# Side chain by side chain: a minibinder for an HNH nuclease domain protein

A methionine sits on one of the target's helices, its flexible, oily side chain flanked by acidic neighbours. The target is an HNH nuclease domain-containing protein from Pectobacteriaceae, and its partner here is a helical minibinder of 78 residues.

Target sequence: MDSFLVSQLPDFLDSPIFNKLRNEMKAEIIPPIADIKMDVLVLEKILSTTGKEIDISEIKINSDNTIIYKNKRVILHIRDVASYGGKMSLPKYHLANCKKLKEMWEKNKSGRYVAATRSDGIFTIKSQNTDKTEWITSEEKLDVCKCCLDTLNWKNYSKEYREKDNIFSTFDLKEFFSVYPNSATTYNAEHNDITAPINDYSKNFQIISKQYRESVNWQCEICNISLERKNLNQFLHVHHRDRQKNNNKKDNLQALCIECHSNQDDHGHMKNSLQLMSFIKIKKDMVSAANSS

Starting binder: MSKKEKRKKLYKELLEAVKQRDIREIKRAVKELKRLLEIGAEDIIAIGEIAIEVFKYGSEEQKERFKSYGIRFIKKNL

Here is the predicted structure of the unmutated complex.
């Protein structure tokens, strides 16, 4: 039985075309692409299981206020948990650059911060035993930070006074990540063209797709939206003008955002995708941020 | 033996297990590393867990590529 992880391993990184380009760029060039891809897979494994202990200075805040660690959208929680009278005071996990997270940053509070992509709401934490003689590692269900729900206006949380308790109690990380994808999207996402329909594409299309999207400066060729930011690159697709997925000549390619791509003939299956819904929400946030600056 | 010294010993044991594609020994070393769970060990634990899956289910090409990568990764962390 093949595992999902094995299916993610980079077979295409031995492409003769790609190896030829690497050789022609000479010896001062980056490590083999296979190693870069493996680094991404290792990081994804850590983030989805134990979480990665990080320096909080390593996080970046995305334009939609979500938290980014090394091009992955993550949640953030502290790992070392206070114990008072033998009871743990469980922390909250953070989805966004909310007021609480900003306060933690500004006060330069020490502590082990953990980035994670785990979607079951259960996280690895450390606390001291009752006698305070050793640290105990446990997996605990943590609650989402309400300030994060407010910052994101999750399901209209900021405005739905009557619904706040229900929105909080039914919050589901799987749903969050379906709206705010945590995939290895932008730079390492040429195999993360996971977000692209890959069936019937040529073996080297991932490389061609990236090169083409770069050639148009990551702009949609219909609506002109710029998706140049690394966290947005996943939403720019390459469309074949003649509908022949193996015809990768540049005059046959067109870069389209996921919304414009879904509007093409024979692409109606994309209109109900969670990825499209996520893009539409992000696009609204981009307009709001631009008006505020 | 300090936790740092135990970790280093387990890293060396994991390195040899990956070289030999010894799934049983990889599982043992990972289990022991999980019990220690010191700062920074999560990377090596992830390598071991991926190795188990690759050596169990991967093609020979995938096994050889991961073996080479895993050896380099573990050595960098010794």
């Amino acid at each position: 039985m093949d595992s999902f992880l094995v299916s993610q391993l980079p077979d295409f990184l031995d492409s003769p075309i790609f190896n030829k380009l690497r050789n022609e760029m000479k010896a001062e060039i980056i490590p083999p692409i296979a190693d870069i891809k493996m680094d991404v897979l290792v990081l994804e494994k850590i983030l989805s299981t134990t979480g990665k202990e990080i320096d909080i200075s390593e996080i970046k805040i995305n334009s939609d206020n979500t938290i980014i660690y090394k091009n992955k959208r993550v949640i953030l929680h502290i790992r070392d948990v206070a114990s008072y009278g033998g009871k743990m005071s469980l922390p909250k996990y953070h989805l966004a650059n909310c007021k609480k997270l900003k306060e933690m940053w500004e006060k330069n509070k020490s502590g082990r911060y953990v980035a994670a992509t785990r979607s079951d709401g259960i996280f690895t934490i450390k606390s001291q035993n009752t006698d305070k003689t050793e640290w105990i590692t446990s997996e605990e269900k943590l609650d989402v930070c309400k300030c994060c729900l407010d910052t994101l206006n999750w399901k209209n949380y900021s405005k739905e006074y009557r619904e706040k308790d229900n929105i909080f109690s039914t919050f589901d990380l799987k749903e969050f990540f379906s709206v705010y994808p945590n995939s290895a999207t932008t730079y390492n996402a040429e195999h993360n063209d996971i977000t692209a329909p890959i069936n019937d594409y040529s073996k080297n299309f991932q490389i061609i797709s990236k090169q083409y999207r770069e050639s148009v400066n990551w702009q949609c060729e219909i609506c002109n939206i710029s998706l140049e930011r690394k966290n947005l690159n996943q939403f720019l697709h390459v469309h074949h003008r003649d509908r022949q997925k193996n015809n990768n000549k540049k005059d046959n390619l067109q870069a389209l955002c996921i919304e414009c791509h879904s509007n093409q003939d024979d692409h109606g299956h994309m209109k109900n995708s969670l990825q499209l819904m996520s893009f539409i929400k992000i696009k609204k946030d981009m307009v709001s941020a631009a008006n505020s600056s | 033996m300090s936790k740092k010294e135990k970790r280093k010993k387990l890293y060396k044991e994991l390195l040899e297990a990956v070289k030999q594609r010894d799934i049983r020994e990889i599982k043992r070393a990972v289990k022991e590393l999980k019990r220690l769970l010191e700062i920074g060990a999560e990377d090596i634990i992830a390598i071991g867990e991926i190795a188990i899956e690759v050596f169990k289910y991967g093609s020979e090409e995938q096994k050889e590529r991961f073996k080479s990568y895993g050896i380099r990764f573990i050595k960098k962390n010794l």

That methionine is the target's Met38, with Asp35 and Asp39 close by. All structures and outcomes here are computed, so each verdict reflects a predicted interface rather than a measured affinity. Every variant carries one or more replacements made on the template, the best binder so far.

## L37E

The L37E variant's predicted affinity sinks below that of the starting template. The replacement puts a charged glutamate in place of a leucine in a binder loop. Neither design can be placed reliably on the target, so contacts cannot explain the drop.

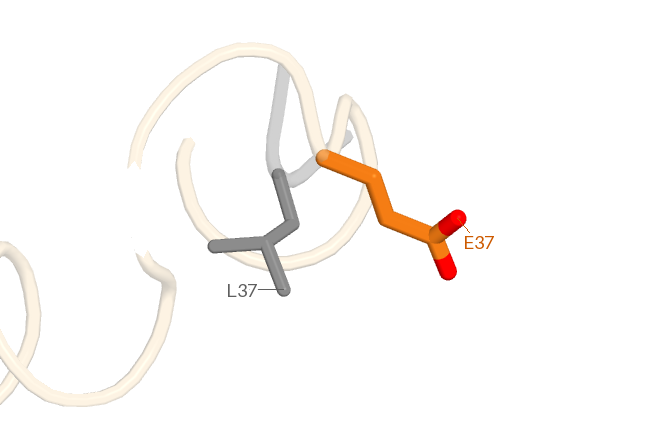
L37E, with the old binder laid onto the new pose, the old side chain gray and the new one orange; target residues, blue in these close-ups, are too distant to draw. The close-ups each come from a single predicted structure, whose polar contacts are dashed; the discussion ignores those that don't recur across predictions.

## I39S+F66I

Against the target, the I39S+F66I variant is predicted to perform far better than the template. The binder now settles into a defined position. Its loop residue Ser39 hydrogen bonds to the target's Glu53 and Arg112, while Ile66, on its fourth helix, rests against the target's Met38.

Both pairings make chemical sense: a small hydroxyl meets charged groups, and a branched hydrocarbon meets methionine. Because the replacements arrive together, neither can claim the gain alone. This variant becomes the template.

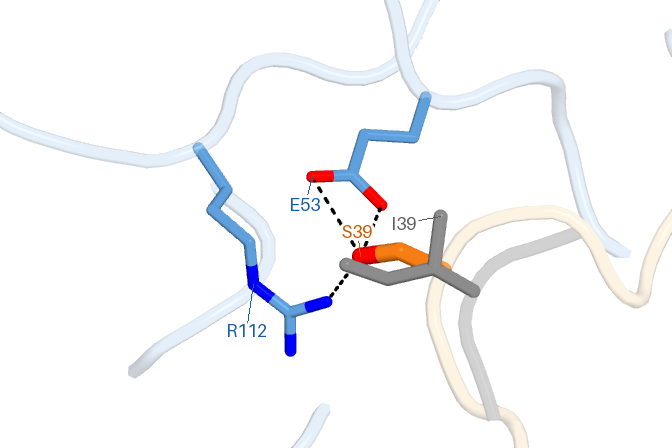
I39S, shown with the target's Glu53 and Arg112.

## L37S+Q62D

Computed scoring places L37S+Q62D far below the template. The binder's Leu37 lies against the target's Arg79 and Thr137. Serine instead hydrogen bonds to Thr137 and makes a backbone hydrogen bond with the target's Lys126. The binder shifts, and its Arg35 and Leu36 lose their backbone bonds to those two strand residues. Its Lys3 also moves away from the similarly charged Lys126, evidently too small a relief to compensate.

Position 62, on the binder's fourth helix, makes no lasting contact as either glutamine or aspartate. Suspicion falls on L37S, though this pair cannot prove it.

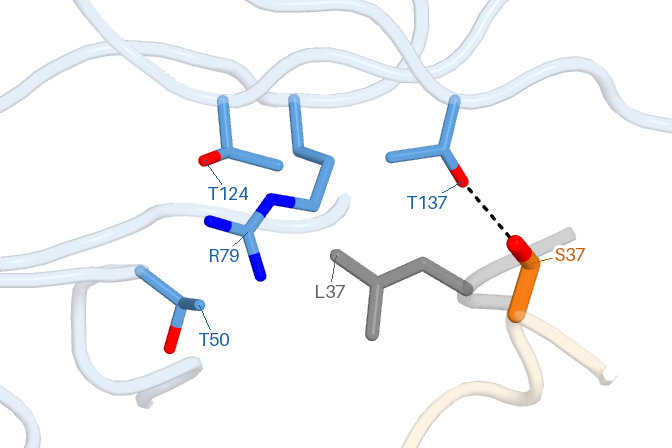
L37S among the target's Thr50, Arg79, Thr124 and Thr137.

## L37G

The modelled interaction between the target and the L37G variant suffers badly. Like serine, glycine makes a backbone bond with the target's Lys126, but the binder again shifts and loses the bonds from its Arg35 and Leu36. With glutamate, serine and glycine all appearing in poorer variants, leucine's nonpolar bulk seems to help seat this loop. Leu37 stays.

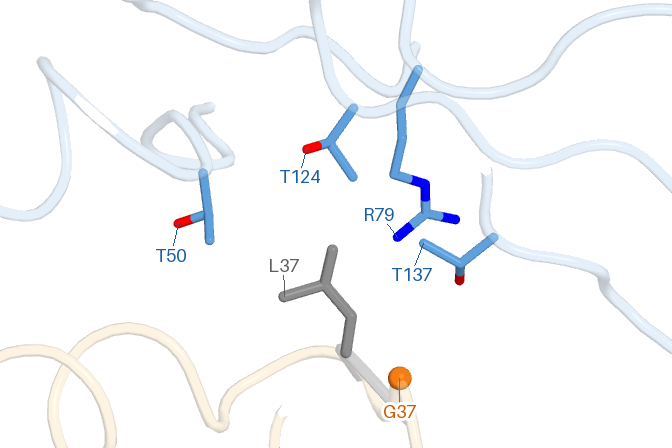
L37G beside the target's Thr50, Arg79, Thr124 and Thr137.

## E42W

Per the model, E42W probably impairs recognition of the target severely. Glu42, on the binder's third helix, forms a salt bridge with the target's Arg79, leans on its Ile46 and hydrogen bonds to the backbone of its Glu53, despite that residue's matching charge. With tryptophan, no dependable binding position emerges. A large, neutral ring cannot reproduce the salt bridge and may crowd the site.

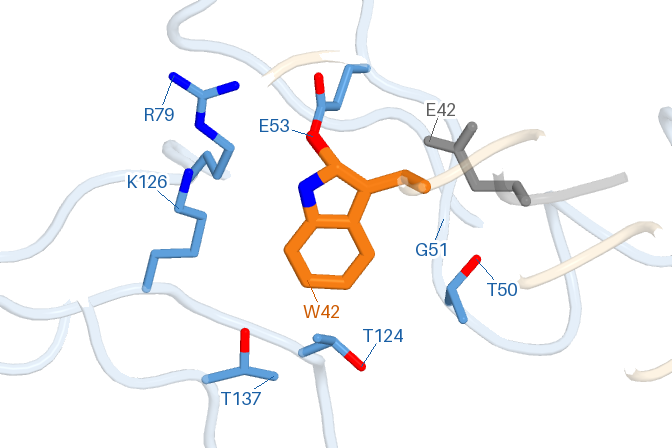
E42W with nearby target residues, including Glu53, Arg79 and Lys126.

## R65Y

With R65Y, this binder is expected to grip the target better. Arg65, on the binder's fourth helix, only grazes the target's Ala34 and Met38. Tyrosine nestles against both and hydrogen bonds to the backbones of target Ala34 and Asp35, as well as to the Asp35 side chain. A ring tipped with a hydroxyl seems well suited to this partly oily, partly polar patch.

Elsewhere, the binder's Ile50 gains contact with the target's Leu5 and Met38. The binder's own Glu53 trades a salt bridge with target Lys45 for contact with Leu5. R65Y joins the template.

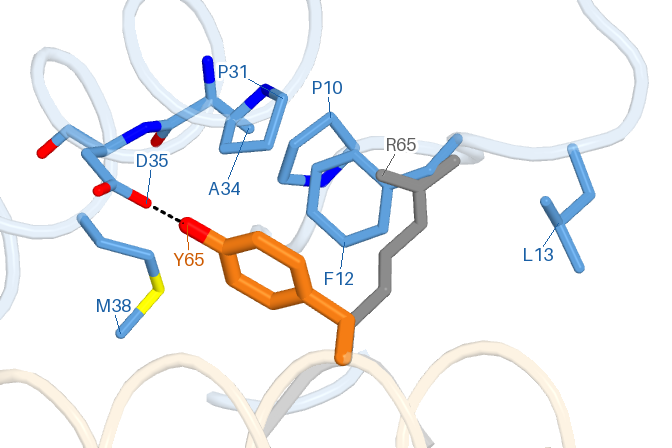
R65Y with surrounding target residues, including Ala34, Asp35 and Met38.

## D43M

The D43M variant's predicted affinity falls far below the template's. Asp43, on the binder's third helix, touches the target's Ile46 and pairs with its positively charged Lys52. Methionine could in principle suit Ile46, but it offers the lysine no countercharge, and the model can no longer place the binder with confidence.

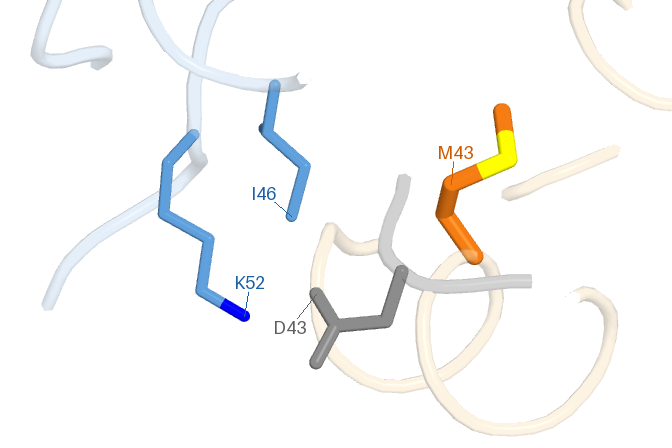
D43M laid onto the template's pose, next to the target's Ile46 and Lys52.

## D43R

Against the target, the D43R variant performs far worse than the template in the prediction. Arginine brings a positive charge to the position that faces the target's Lys52, and the binder's placement again becomes uncertain. Repulsion cannot be the whole story, since neutral methionine also fares badly. The likelier common cause is the loss of a short, acidic partner for the lysine, and Asp43 is retained.

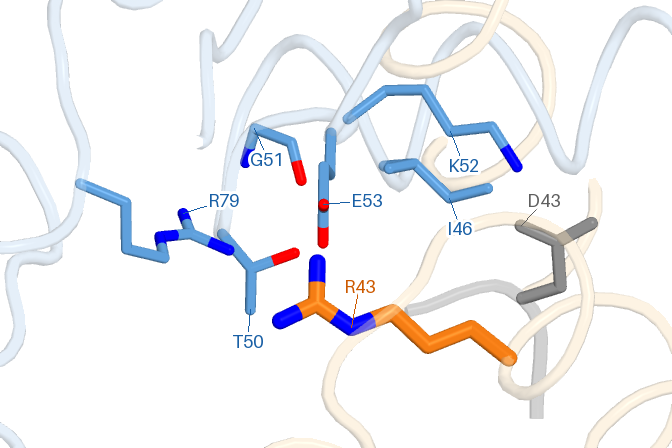
D43R overlaid on the template's pose, with target residues including Ile46, Lys52 and Arg79.

## F73K

Scoring of the modelled F73K complex places it above the template. Phe73, on the binder's fourth helix, has no consistent partner on the target, whereas lysine reaches the target's Asp39 and forms a salt bridge. The binder's Leu37 also gains a backbone bond with target Lys126, and the binder's Glu53 meets target Ser3.

The gain plausibly comes from turning a position that is idle at the interface into a partner for an acidic side chain. F73K is carried forward.

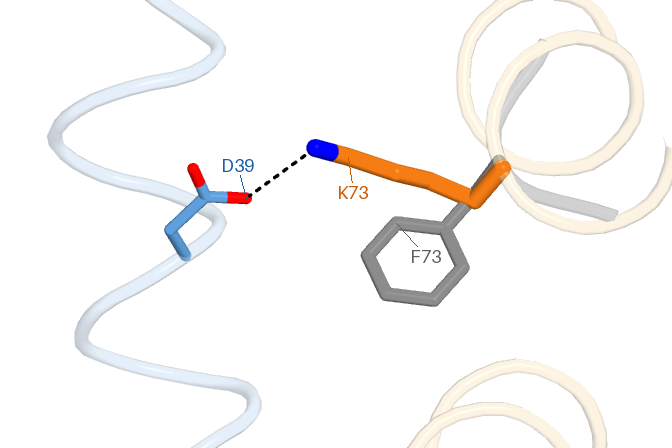
F73K and the target's Asp39, with the old binder laid onto the new pose.

## E42Y

The predicted interaction between the target and the E42Y variant suffers heavily. Tyrosine merely brushes the target's Ile46, Thr50 and Gly51, giving up glutamate's bonds to Arg79 and the Glu53 backbone. The binder shifts, separating its Leu36, Leu37 and Ser39 from the target's Lys126, Arg79 and Glu53, respectively. Taken with E42W, this suggests that Glu42 anchors the neighbouring loop in a way these aromatic rings cannot.

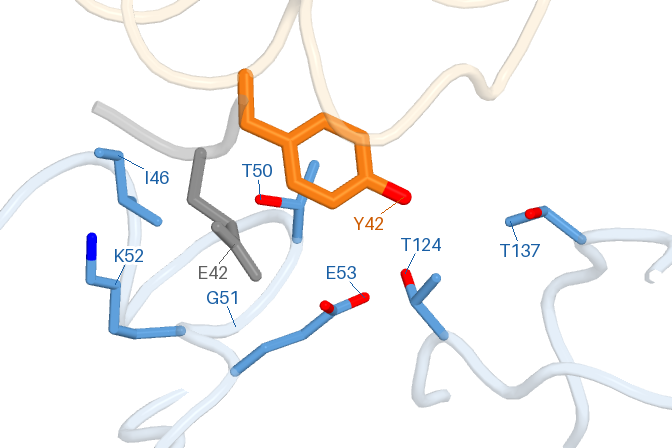
E42Y amid target residues including Ile46, Thr50 and Gly51.

## Y69T

Per the model, Y69T probably weakens recognition of the target sharply. Tyr69, on the binder's fourth helix, spreads across the target's Asp35, Met38 and Val42 and hydrogen bonds to Asp39. The shorter threonine touches only Ala34 and Met38.

The binder's Tyr65 also loses its bonds to target Asp35, so the tyrosines may work as a pair. Other adjustments fail to compensate: binder Asp43 meets target Val42, and binder Glu53 leaves target Ser3 for a salt bridge with Lys45. The template keeps Tyr69.

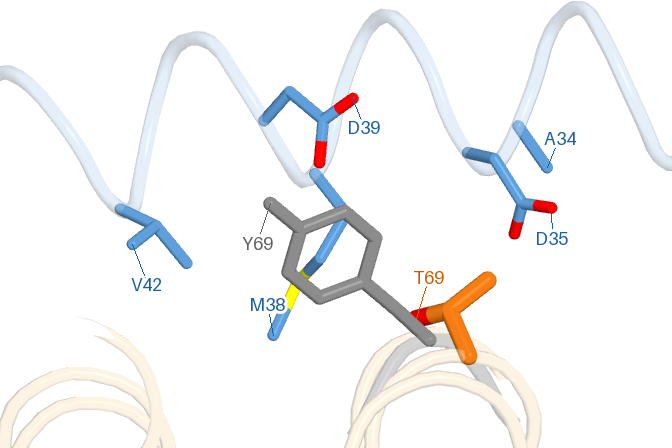
Y69T facing the target's Ala34, Asp35, Met38, Asp39 and Val42.

## E49F+Q62N

With E49F+Q62N, this binder is expected to grip the target far worse. In the template, Glu49 on the third helix lies along the target's Lys45, and Gln62 now touches the target's Leu9. The variant has no reliable docked arrangement. Phenylalanine may be a poor neighbour for the lysine, or asparagine too short to reach the leucine, but the effects cannot be separated.

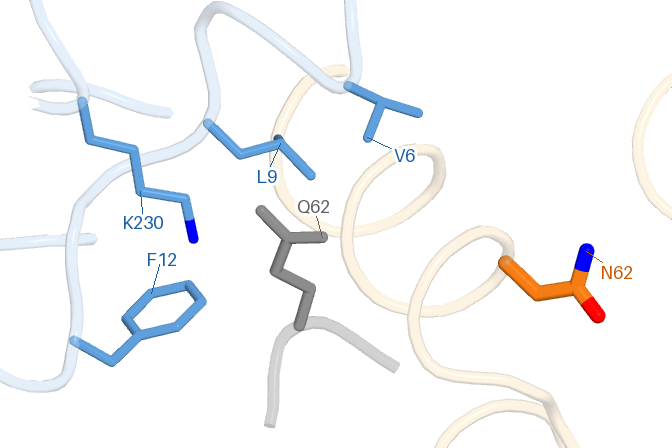
Q62N laid onto the template's pose, with the target's Val6, Leu9, Phe12 and Lys230.

## L36D

The L36D variant's predicted affinity stays about level with the template's. Position 36, on the binder's second helix, makes a backbone hydrogen bond with the target's Lys126 as either leucine or aspartate. That may be why such a different side chain is tolerated. The neighbouring Leu37 loses its own backbone bond to Lys126 at little apparent cost. With no clear gain, Leu36 remains.

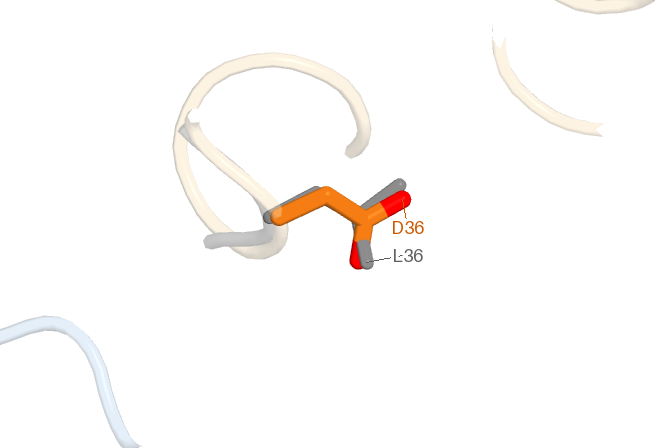
L36D, with no target residue near enough to draw.

## E49P

Against the target, the E49P variant is predicted to perform far worse than the template. Where the binder's Glu49 rests against the target's Lys45, proline leaves no trustworthy complex to inspect. Proline lacks the backbone hydrogen that helical bonding needs and may distort the third helix. Losing glutamate could also matter, as the phenylalanine variant shares that loss.

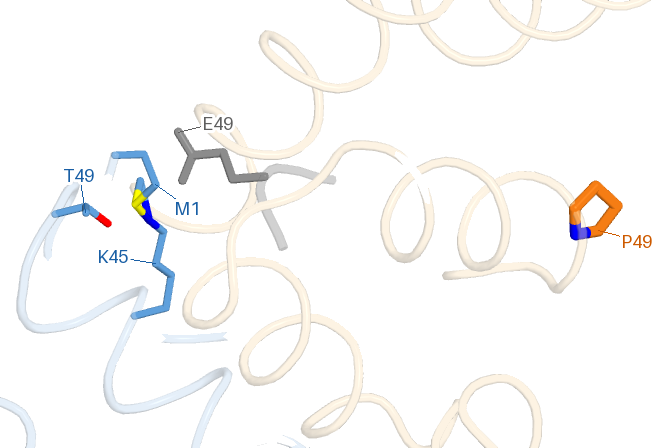
E49P overlaid on the template's pose, near the target's Met1, Lys45 and Thr49.

## I39S+R65Y+F66I+F73K

The best design of the series carries I39S+R65Y+F66I+F73K. It ranks far above the starting binder and has a confidently predicted interface.

Final binder: MSKKEKRKKLYKELLEAVKQRDIREIKRAVKELKRLLESGAEDIIAIGEIAIEVFKYGSEEQKEYIKSYGIRKIKKNL

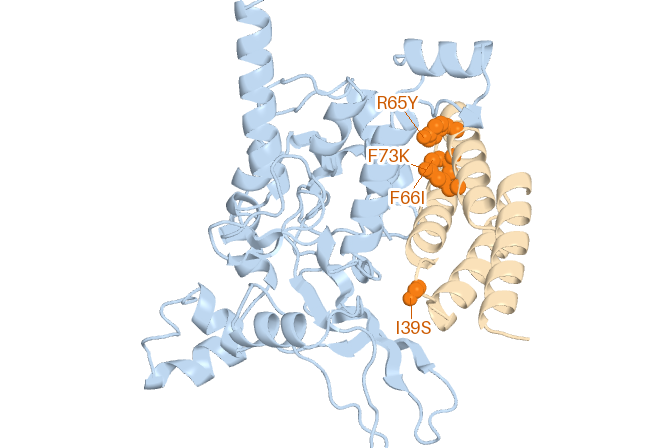
The whole final complex, with the target pale blue, the binder pale orange and the side chains that differ from the start as orange spheres.

## What this target wants

Around the target's Met38 and Val42, the predictions favor a nonpolar centre with a polar rim. The binder's Ile47, Ile50 and Ile66 supply the centre, while Tyr65 and Tyr69 combine ring contact with hydrogen bonds. At the rim, the binder's positively charged Arg72 and Lys73 meet the target's Asp35 and Asp39.

On the binder's third helix, the predictions favor acids: Glu42 for the target's Arg79 and Asp43 for its Lys52. The preceding loop does best with a bulky, nonpolar Leu37, accompanied by a small, polar Ser39. Position 36, which bonds through the backbone, looks more forgiving.

The replacements to avoid, by these predictions, are small or acidic residues at binder position 37, aromatic rings at 42, long neutral or positive side chains at 43, a short side chain at 69, and proline at 49 within the third helix.